The target was a bacterial BrnT family toxin: MMNWAQIAGFDWNEGNSRKNSEKHSVGQSEAEAIFFNEPLLVLEDSKHSQTEARLHALGETDDARLLHITFTLRHNDTLIRVISARDMHRKERAVYEQVKKDS

The starting design was a minibinder of 75 residues: MDLDFIVGLLMIRSAVALEKTGGDLEKVFKTIKDFLVKNRFTPEEIVYLLIRIYEEYKNPTPKYSLFGGEVENNQ

Here is the predicted structure of the unmutated complex.
Amino acid sequence: MMNWAQIAGFDWNEGNSRKNSEKHSVGQSEAEAIFFNEPLLVLEDSKHSQTEARLHALGETDDARLLHITFTLRHNDTLIRVISARDMHRKERAVYEQVKKDS
Amino acid sequence: MDLDFIVGLLMIRSAVALEKTGGDLEKVFKTIKDFLVKNRFTPEEIVYLLIRIYEEYKNPTPKYSLFGGEVENNQ
């Protein structure tokens, strides 16, 4: 379970900022925005638990763009390090949109 | 497509639906099944996902959170 109370910010450098901008046309502020908008769905990915925990977030930007963000926590779980940010796939979007309607 | 990720998403959705139906799990499963058919999941995918959702209800793992909605496993 993620502890939002410890989160103080985001861990960006040229590596993760340039990668997402070039590959998926997702800007740094777009990726950050979904963490402040509702609803936000967060799931753990145990496949990478041996080296670094990975998490997945589904959420929307201020302009209603629907993103799937893969991220990890850095610096004693105080910084969000975005690993990948992309538009939701069709099946992901279908579930997210239904959760919005049901909420 | 990682079906285990979709299980997690559907667990969040099913928790919301379960609250709305007053705990009627059979109605929740029918609703989820109909949703999966509508969204062109294959019969094999539907069977797998429904079984996995049932297993998660029997032995829950706290692998997901919903913020901005009502979910029993959230906060």
């Amino acid at each position: 379970m993620m502890n939002w109370a410890q989160i103080a910010g985001f861990d960006w450098n040229e590596g993760n900022s340039r990668k997402n901008s070039e590959k998926h046309s997702v800007g740094q502020s777009e990726a950050e925005a979904i963490f402040f908008n509702e609803p936000l769905l967060v799931l753990e990915d145990s496949k990478h638990s041996q080296t670094e925990a990975r998490l997945h977030a589904l959420g929307e930007t201020d302009d209603a763009r629907l993103l799937h963000i893969t991220f990890t926590l850095r610096h004693n779980d105080t910084l969000i390090r975005v690993i990948s940010a992309r538009d939701m796939h069709r099946k992901e979007r279908a579930v997210y949109e239904q959760v919005k309607k049901d909420s | 497509m990682d079906l285990d990720f979709i299980v997690g998403l559907l667990m969040i959705r099913s928790a919301v639906a379960l609250e709305k139906t007053g705990g009627d799990l059979e109605k929740v499963f029918k609703t989820i099944k109909d949703f999966l058919v509508k969204n062109r999941f294959t019969p094999e995918e539907i069977v797998y996902l429904l079984i996995r959702i049932y297993e998660e209800y029997k032995n829950p793992t706290p692998k997901y959170s919903l913020f901005g909605g009502e979910v029993e496993n959230n906060q």

The site combined a sheet and a helix of the toxin. The sheet offered a strand edge from L40 to E44 and a largely nonpolar face with L41, L43, H56, L58 and H68. Beside it, the helix presented A94, V95, Q98 and V99 between the charged R90, K91 and E92 at one end and D102 at the other. The binder laid its first helix across both elements, met the toxin's helix with its second and third, and paired its first strand with the sheet edge. All structures and binding effects described here were computed; none was measured.

The first step changed the binder's G to Y at position 8, and the variant was predicted to bind less strongly than the start. G8, in the first helix, had only grazed target L43, and with tyrosine the complex could not be modelled reliably. There may have been too little room for a ring. The start remained the working design.

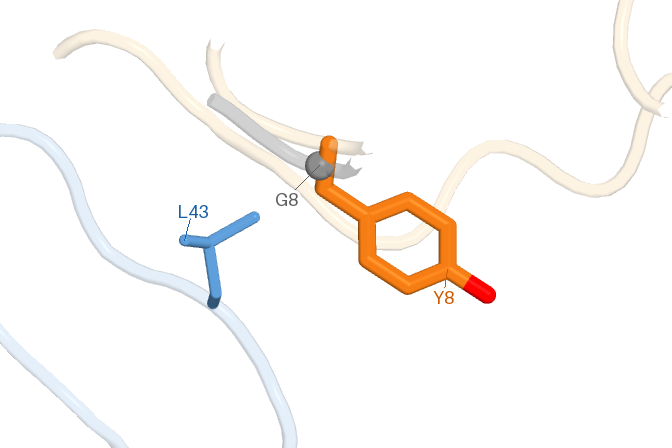
G to Y at position 8 near target L43, with the old residue in gray, the new side chain in orange and the target in blue. Each close-up shows one of several predicted models, with close polar atoms joined by dashes; some don't hold up in repeat predictions, and the text doesn't count them.

For M to D at position 1 with A to L at position 17, the computed verdict was greatly improved binding. The contacts hardly explained it: position 1 had no lasting partner before or after, and L17, in the first helix, merely brushed target D102. Neither mutation could be credited alone, and both entered the working design.

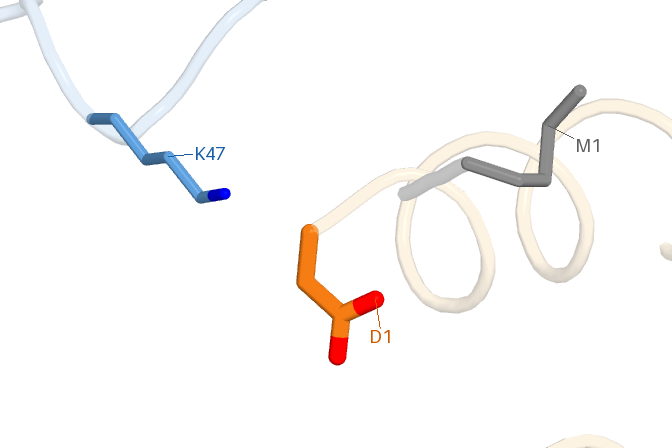
M to D at position 1 near target K47, with the old binder laid onto the new pose.

With F to Y at position 5, K to R at position 63 and S to K at position 65, predicted affinity was much lower. The two strand positions kept their backbone hydrogen bonds to target E44 and V42, though R63 no longer packed against E44. In the first helix, F5 had nestled among target L43, H56, L58, H68 and E92, and tyrosine lost L58. Burying a hydroxyl was one plausible cost. None was kept.

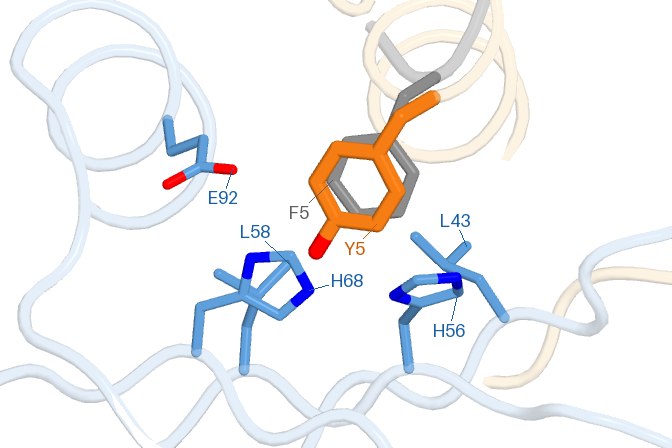
F to Y at position 5 among target L43, H56, L58, H68 and E92.

The next variant carried L to F at position 9, P to K at position 62 and E to S at position 72, and was expected to bind about as strongly as the working design. The pose shifted, with F9 keeping target V95 but trading L43, L58 and E92 for Q98 and V99. Loop residue K62 gained a salt bridge to target D45, while position 72 stayed free. Binder F5 picked up sheet contacts, but I6 and L10 lost target E92 and V95. Gains and losses may have cancelled, and the working design stood.

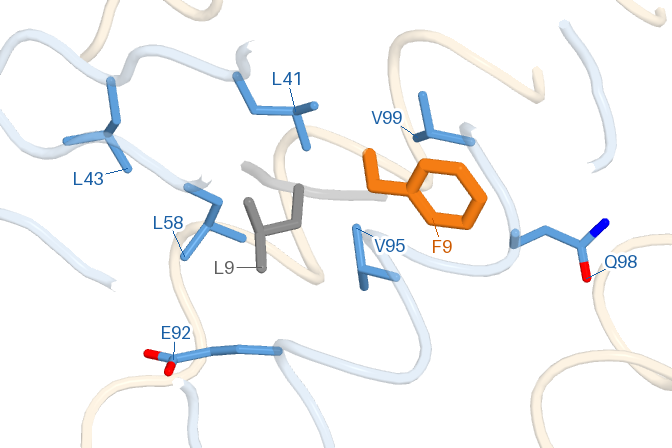
L to F at position 9, with target L43, L58, E92, V95, Q98 and V99.

The prediction for E to I at position 70 with N to L at position 73 was improved binding. Loop residue E70 had skimmed target E38, whereas isoleucine lay against target L41 and V99. In the second strand, previously idle position 73 now reached target F35, F36 and L40. The pose moved, bringing binder V71 onto target W4 and L40 while binder S65 and L66 lost their holds. Covering more nonpolar surface probably outweighed those losses, and both mutations were carried forward.

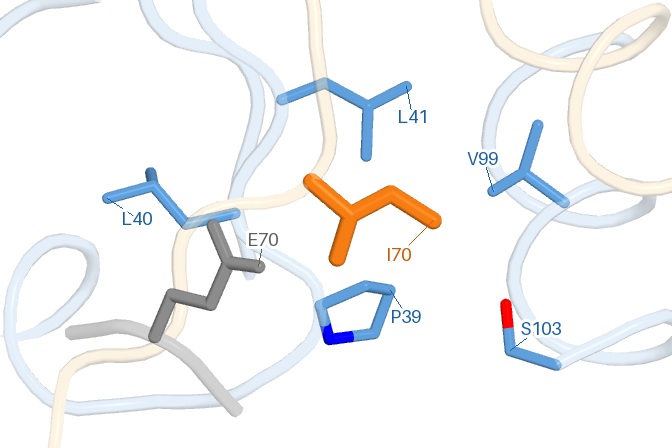
E to I at position 70 near target L40, L41 and V99, with the old binder laid onto the new pose.

Once I to V at position 12 and V to L at position 71 were in, modelled affinity was lower. The shorter V12 kept target L41 but lost L43. In another shifted pose, L71 left target W4, L40 and V42 for I7, F10, F35 and F36, and binder I70 lost target V99. The new patch apparently did not repay the old contacts, and both mutations were dropped.

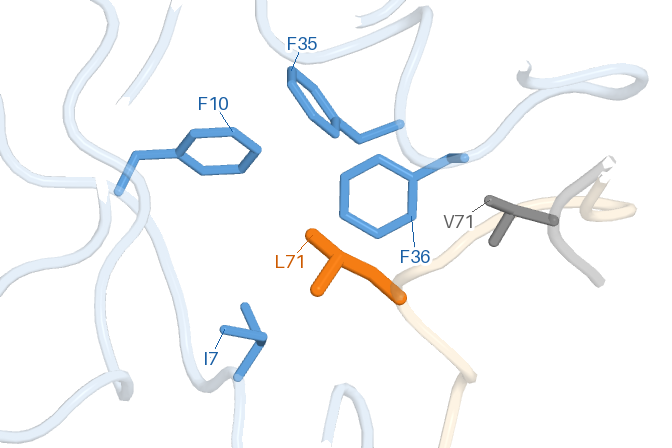
V to L at position 71 near target I7, F10, F35 and F36, with the old binder laid onto the new pose.

A variant with D to T at position 1, L to K at position 9 and I to L at position 12 was predicted to bind far less strongly, and was set aside. It gave no trustworthy complex, leaving only the old contacts as a guide. D1 had by then formed a salt bridge with target K91, I12 had covered target L41 and L43, and L9 had sat among target L43, L58, E92 and V95. A charge in that mostly greasy hollow seemed the likeliest problem, though it was not tested alone.

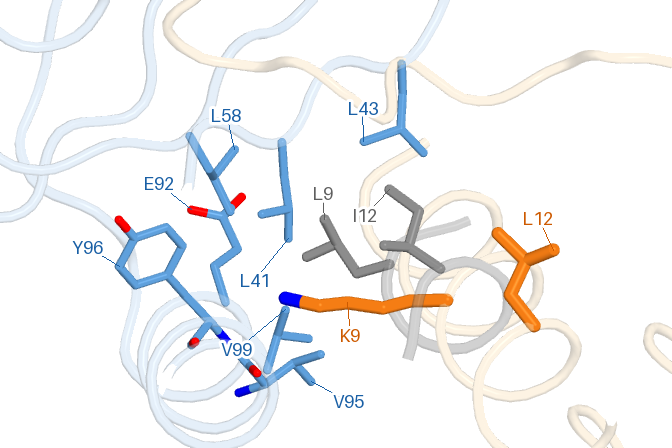
L to K at position 9 and I to L at position 12 near target L41, L43, L58 and V95, with the variant laid onto the earlier pose.

For F to Y at position 5 with L to H at position 10, the computed verdict was sharply reduced binding. F5 had filled its pocket on the sheet and L10 had rested on target V95, but the variant could not be placed with confidence. Both mutations put polar groups into nonpolar packing, so either might have been responsible. Neither was retained.

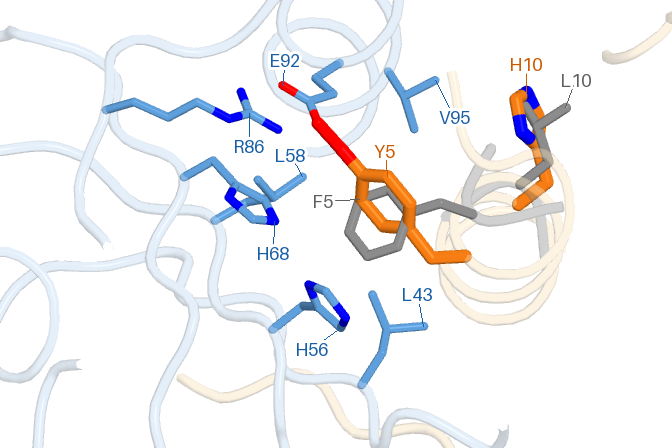
F to Y at position 5 and L to H at position 10, with target L43, H56, L58, H68, E92 and V95.

With R to M at position 13 alone, predicted affinity was higher. Arginine had reached from the first helix across target Q98 and V99 to a salt bridge with D102. Methionine kept Q98 and V99 and added V95, while binder K20 took over the salt bridge. A flexible nonpolar chain seemed to suit this helical face better, even though binder I70 and V71 lost contacts. M13 joined the working design.

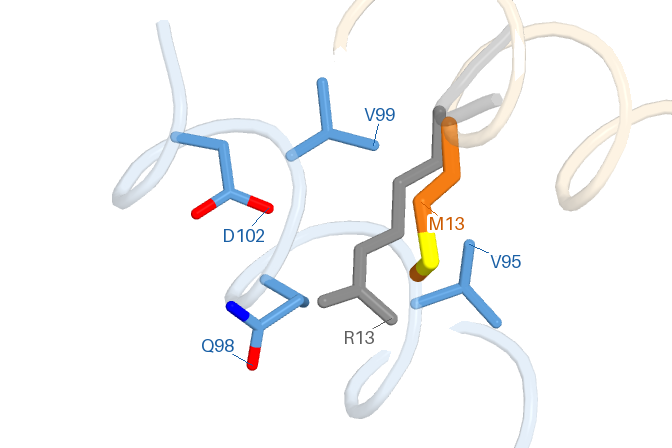
R to M at position 13, with target V95, Q98, V99 and D102.

The following step, F to E at position 41, gave a variant expected to bind much less strongly. From its loop, F41 had leaned on target K91, whose long hydrocarbon stem can support a ring. Glutamate found no stable partner despite its complementary charge, and binder I6, L10 and N39 lost packing on the toxin's helix. The ring probably helped seat that whole side of the interface, and it stayed.

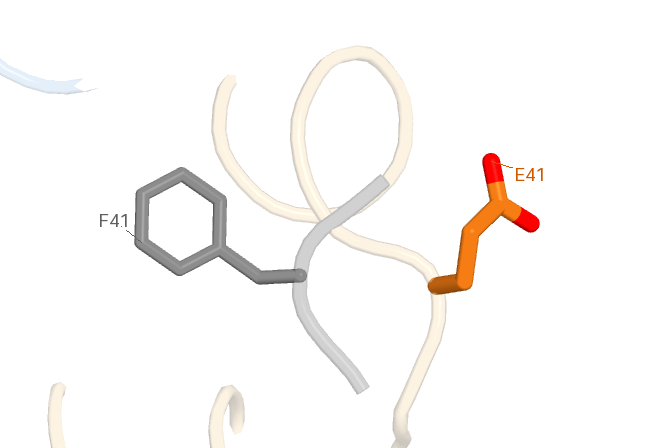
F to E at position 41, with the old binder laid onto the new pose and no target residue near enough to draw.

The prediction for I to F at position 12 with Y to F at position 64 was reduced binding. F12 touched target L41 and L43 just as isoleucine had, and strand residue F64 reached L43, which Y64 was not then contacting. These contacts did not account for the decline, though crowding around L43 was conceivable. The pair was left out.

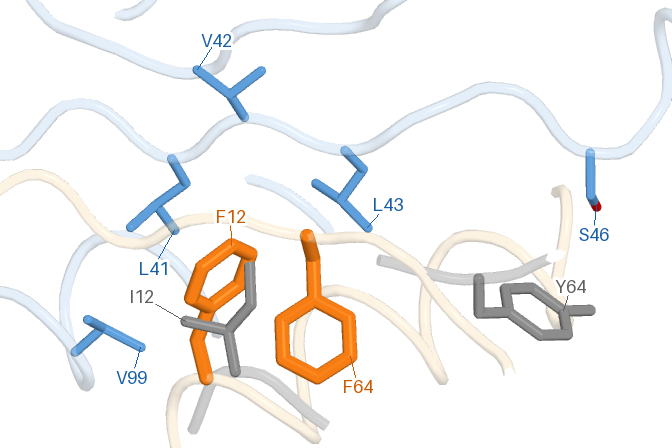
I to F at position 12 and Y to F at position 64, with target L41, V42 and L43.

After F to Y at position 5, F to V at position 35 and I to W at position 70, computed affinity was lower. Y5 hydrogen-bonded to target E92 but lost L58 and H68, and binder I6 lost target K91 and E92. In the second helix, binder F35 had spanned target A94, V95 and Q98, whereas valine reached only Q98. Position 70 remained marginal. Thinner packing at either aromatic site could explain the result, and none of the three was kept.

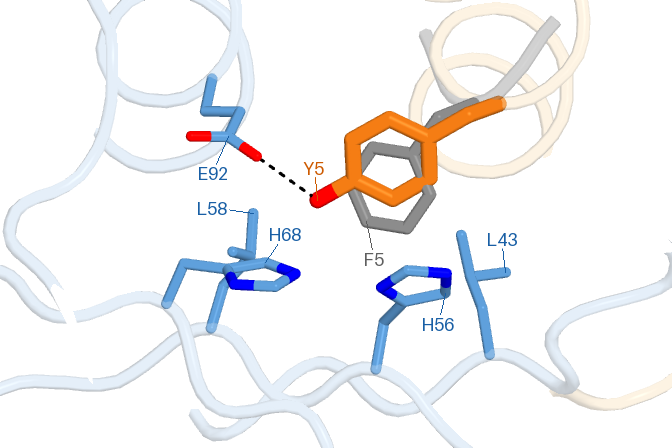
F to Y at position 5, shown against target L43, H56, L58, H68 and E92.

The variant with F to W at position 5 and E to L at position 45 was modelled as binding far less strongly, and was discarded. Tryptophan kept the pocket contacts and added a hydrogen bond to target E92, yet binder I6 and L10 came off the toxin's helix, as if the larger ring had propped them away. In the third helix, leucine also gave up the salt bridge from E45 to target K91. The two effects could not be separated.

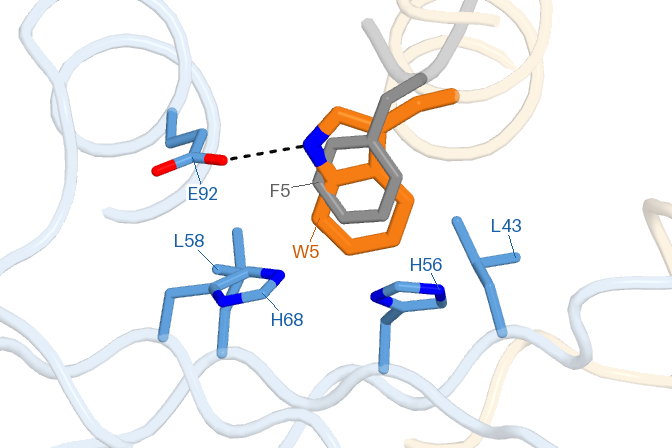
F to W at position 5 among target L43, H56, L58, H68 and E92.

For P to M at position 62, F to K at position 67 and I to E at position 70, the computed verdict was improved binding. F67 had lost steady contact by this stage, whereas K67 lay against target W4 and paired its backbone with target L40. E70, the starting residue restored, exchanged a glancing touch on target V42 for a backbone hydrogen bond to S103. Position 62 stayed free, while binder I12, V16 and K63 gained target V99, S103 and M1, respectively. Better seating of the strand and loop was a reasonable reading, and all three mutations were carried forward.

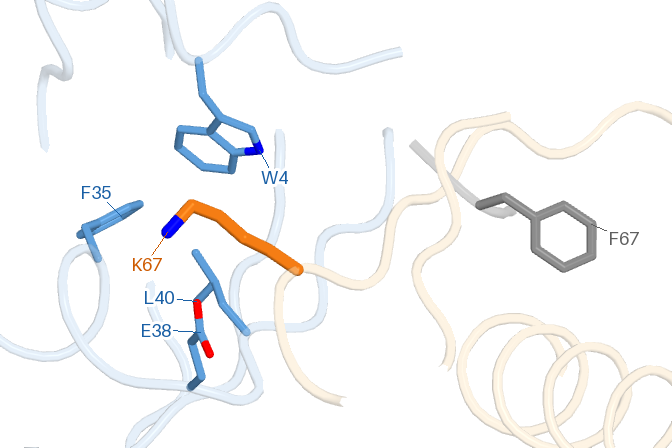
F to K at position 67 near target W4, F35, E38 and L40, with the old binder laid onto the new pose.

With D to W at position 1 and N to M at position 74 in place, expected affinity was lower. W1 only brushed target K91, where D1 then had no steady partner. N74, in the second strand, had hydrogen-bonded to the backbone of target M1 and M2; methionine, lacking the amide, made no lasting contact. Binder E70 also lost target S103. The missing hydrogen bonds may have been the cost, and the working design was unchanged.

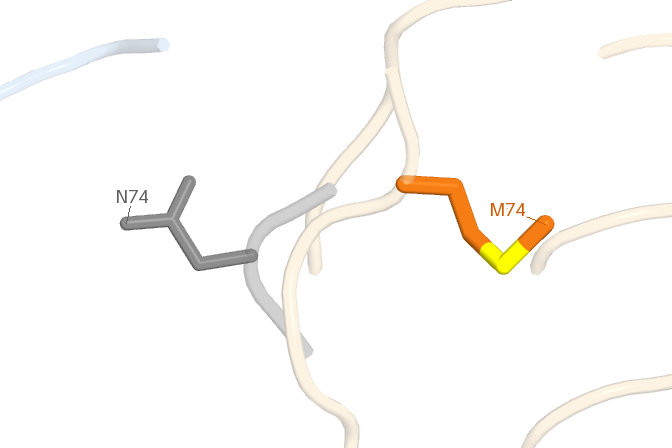
N to M at position 74, with the old binder laid onto the new pose and no target residue near enough to draw.

Combining K to M at position 20 with L to D at position 66 gave a variant predicted to bind less strongly. M20 lay against target D102 as lysine had. Strand residue L66, however, had bridged target L41 and V99, and aspartate scarcely reached L40 and L41. A short charged side chain was probably a poor match there, and new contacts from binder V71 came with losses at I12, V16 and K63. Both mutations were dropped.

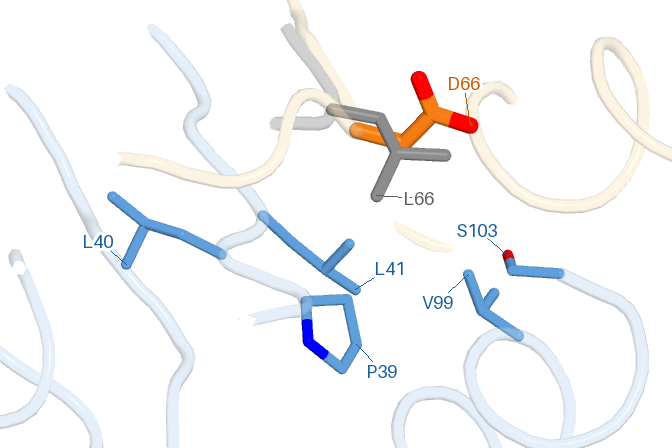
L to D at position 66, with target L40, L41 and V99.

The prediction for D to S at position 2 with M to L at position 13 was essentially unchanged binding. Position 2 gave up only a faint contact with target H89. L13 held target Q98 and V99 but not V95, while binder D1 and L17 gained packing on target H89 and D102, with D1 also nearing the like charge of target E92. Leucine appeared tolerable in this company, but the working design kept D2 and M13.

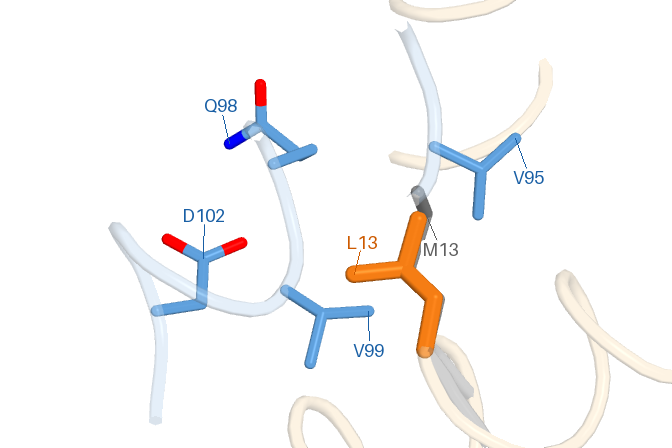
M to L at position 13, with target V95, Q98, V99 and D102.

Once E to D at position 45 was in the sequence, computed affinity was about the same. The shorter acid still formed the salt bridge with target K91, suggesting that charge mattered more here than reach. E45 was retained.

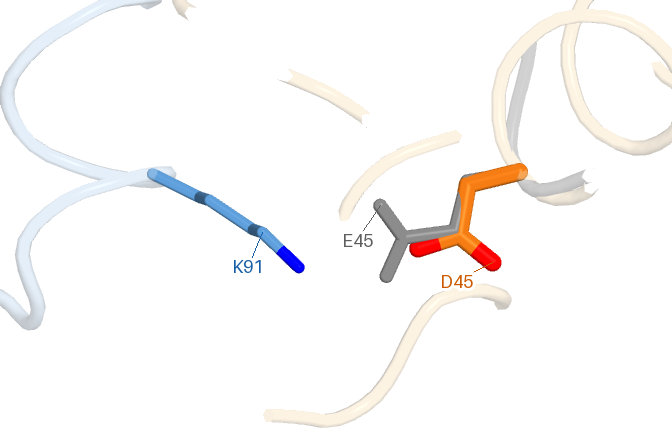
E to D at position 45 beside target K91.

A variant with V to Y at position 16, K to N at position 20 and S to M at position 65 was expected to bind less strongly. Y16 gained a hydrogen bond to the backbone of target D102 but lost S103, and N20 let go of D102. M65 kept its backbone pairing with target V42 and added M1, M2 and W4. Binder I12 and E70 lost target V99 and S103, so a looser hold on the toxin's C-terminal end may have outweighed the gains. The variant was not adopted.

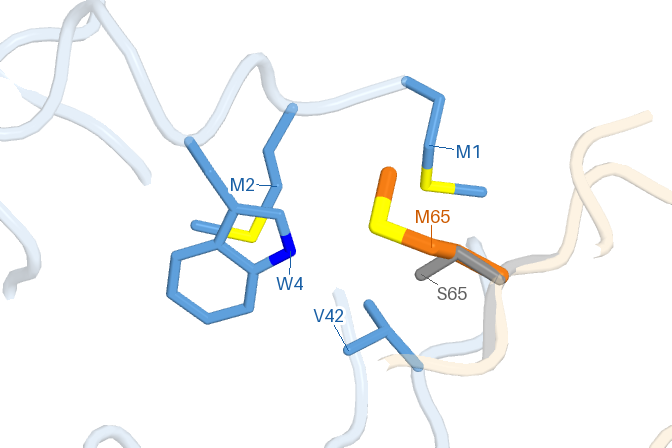
S to M at position 65, with target M1, M2, W4 and V42.

The best design overall was therefore the one that differed from the start by D1, M13, L17, M62, K67 and L73. It was predicted to bind far more strongly than the start, with a confidently modelled interface.

Its sequence was: DDLDFIVGLLMIMSAVLLEKTGGDLEKVFKTIKDFLVKNRFTPEEIVYLLIRIYEEYKNPTMKYSLKGGEVELNQ

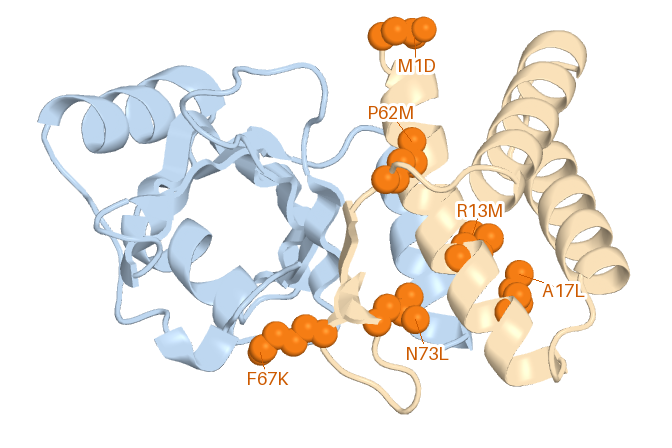
The whole final complex, with the target in pale blue, the binder in pale orange and side chains that differ from the start as orange spheres.

Taken together, the predictions favored a nonpolar face on the binder's first helix: phenylalanine at 5 in the pocket around target L58 and H68, leucines at 9 and 10 against target V95, isoleucine at 12 over target L41 and L43, and methionine, or perhaps leucine, at 13. Along the toxin's helix they favored aromatic rings at binder positions 35 and 41, and an acid of either length at 45 to meet target K91. At the sheet edge they favored backbone pairing from binder positions 63, 65 and 67, supported by a nonpolar side chain at 66 and a hydrogen-bonding amide at 74.

They disfavored tyrosine at binder position 8 and glutamate at 41, each tested alone. With less certainty, because other mutations came along, they also disfavored a hydroxyl or larger ring at 5, charged or polar residues at 9, 10 and 66, replacements for isoleucine at 12, and a small side chain at 35.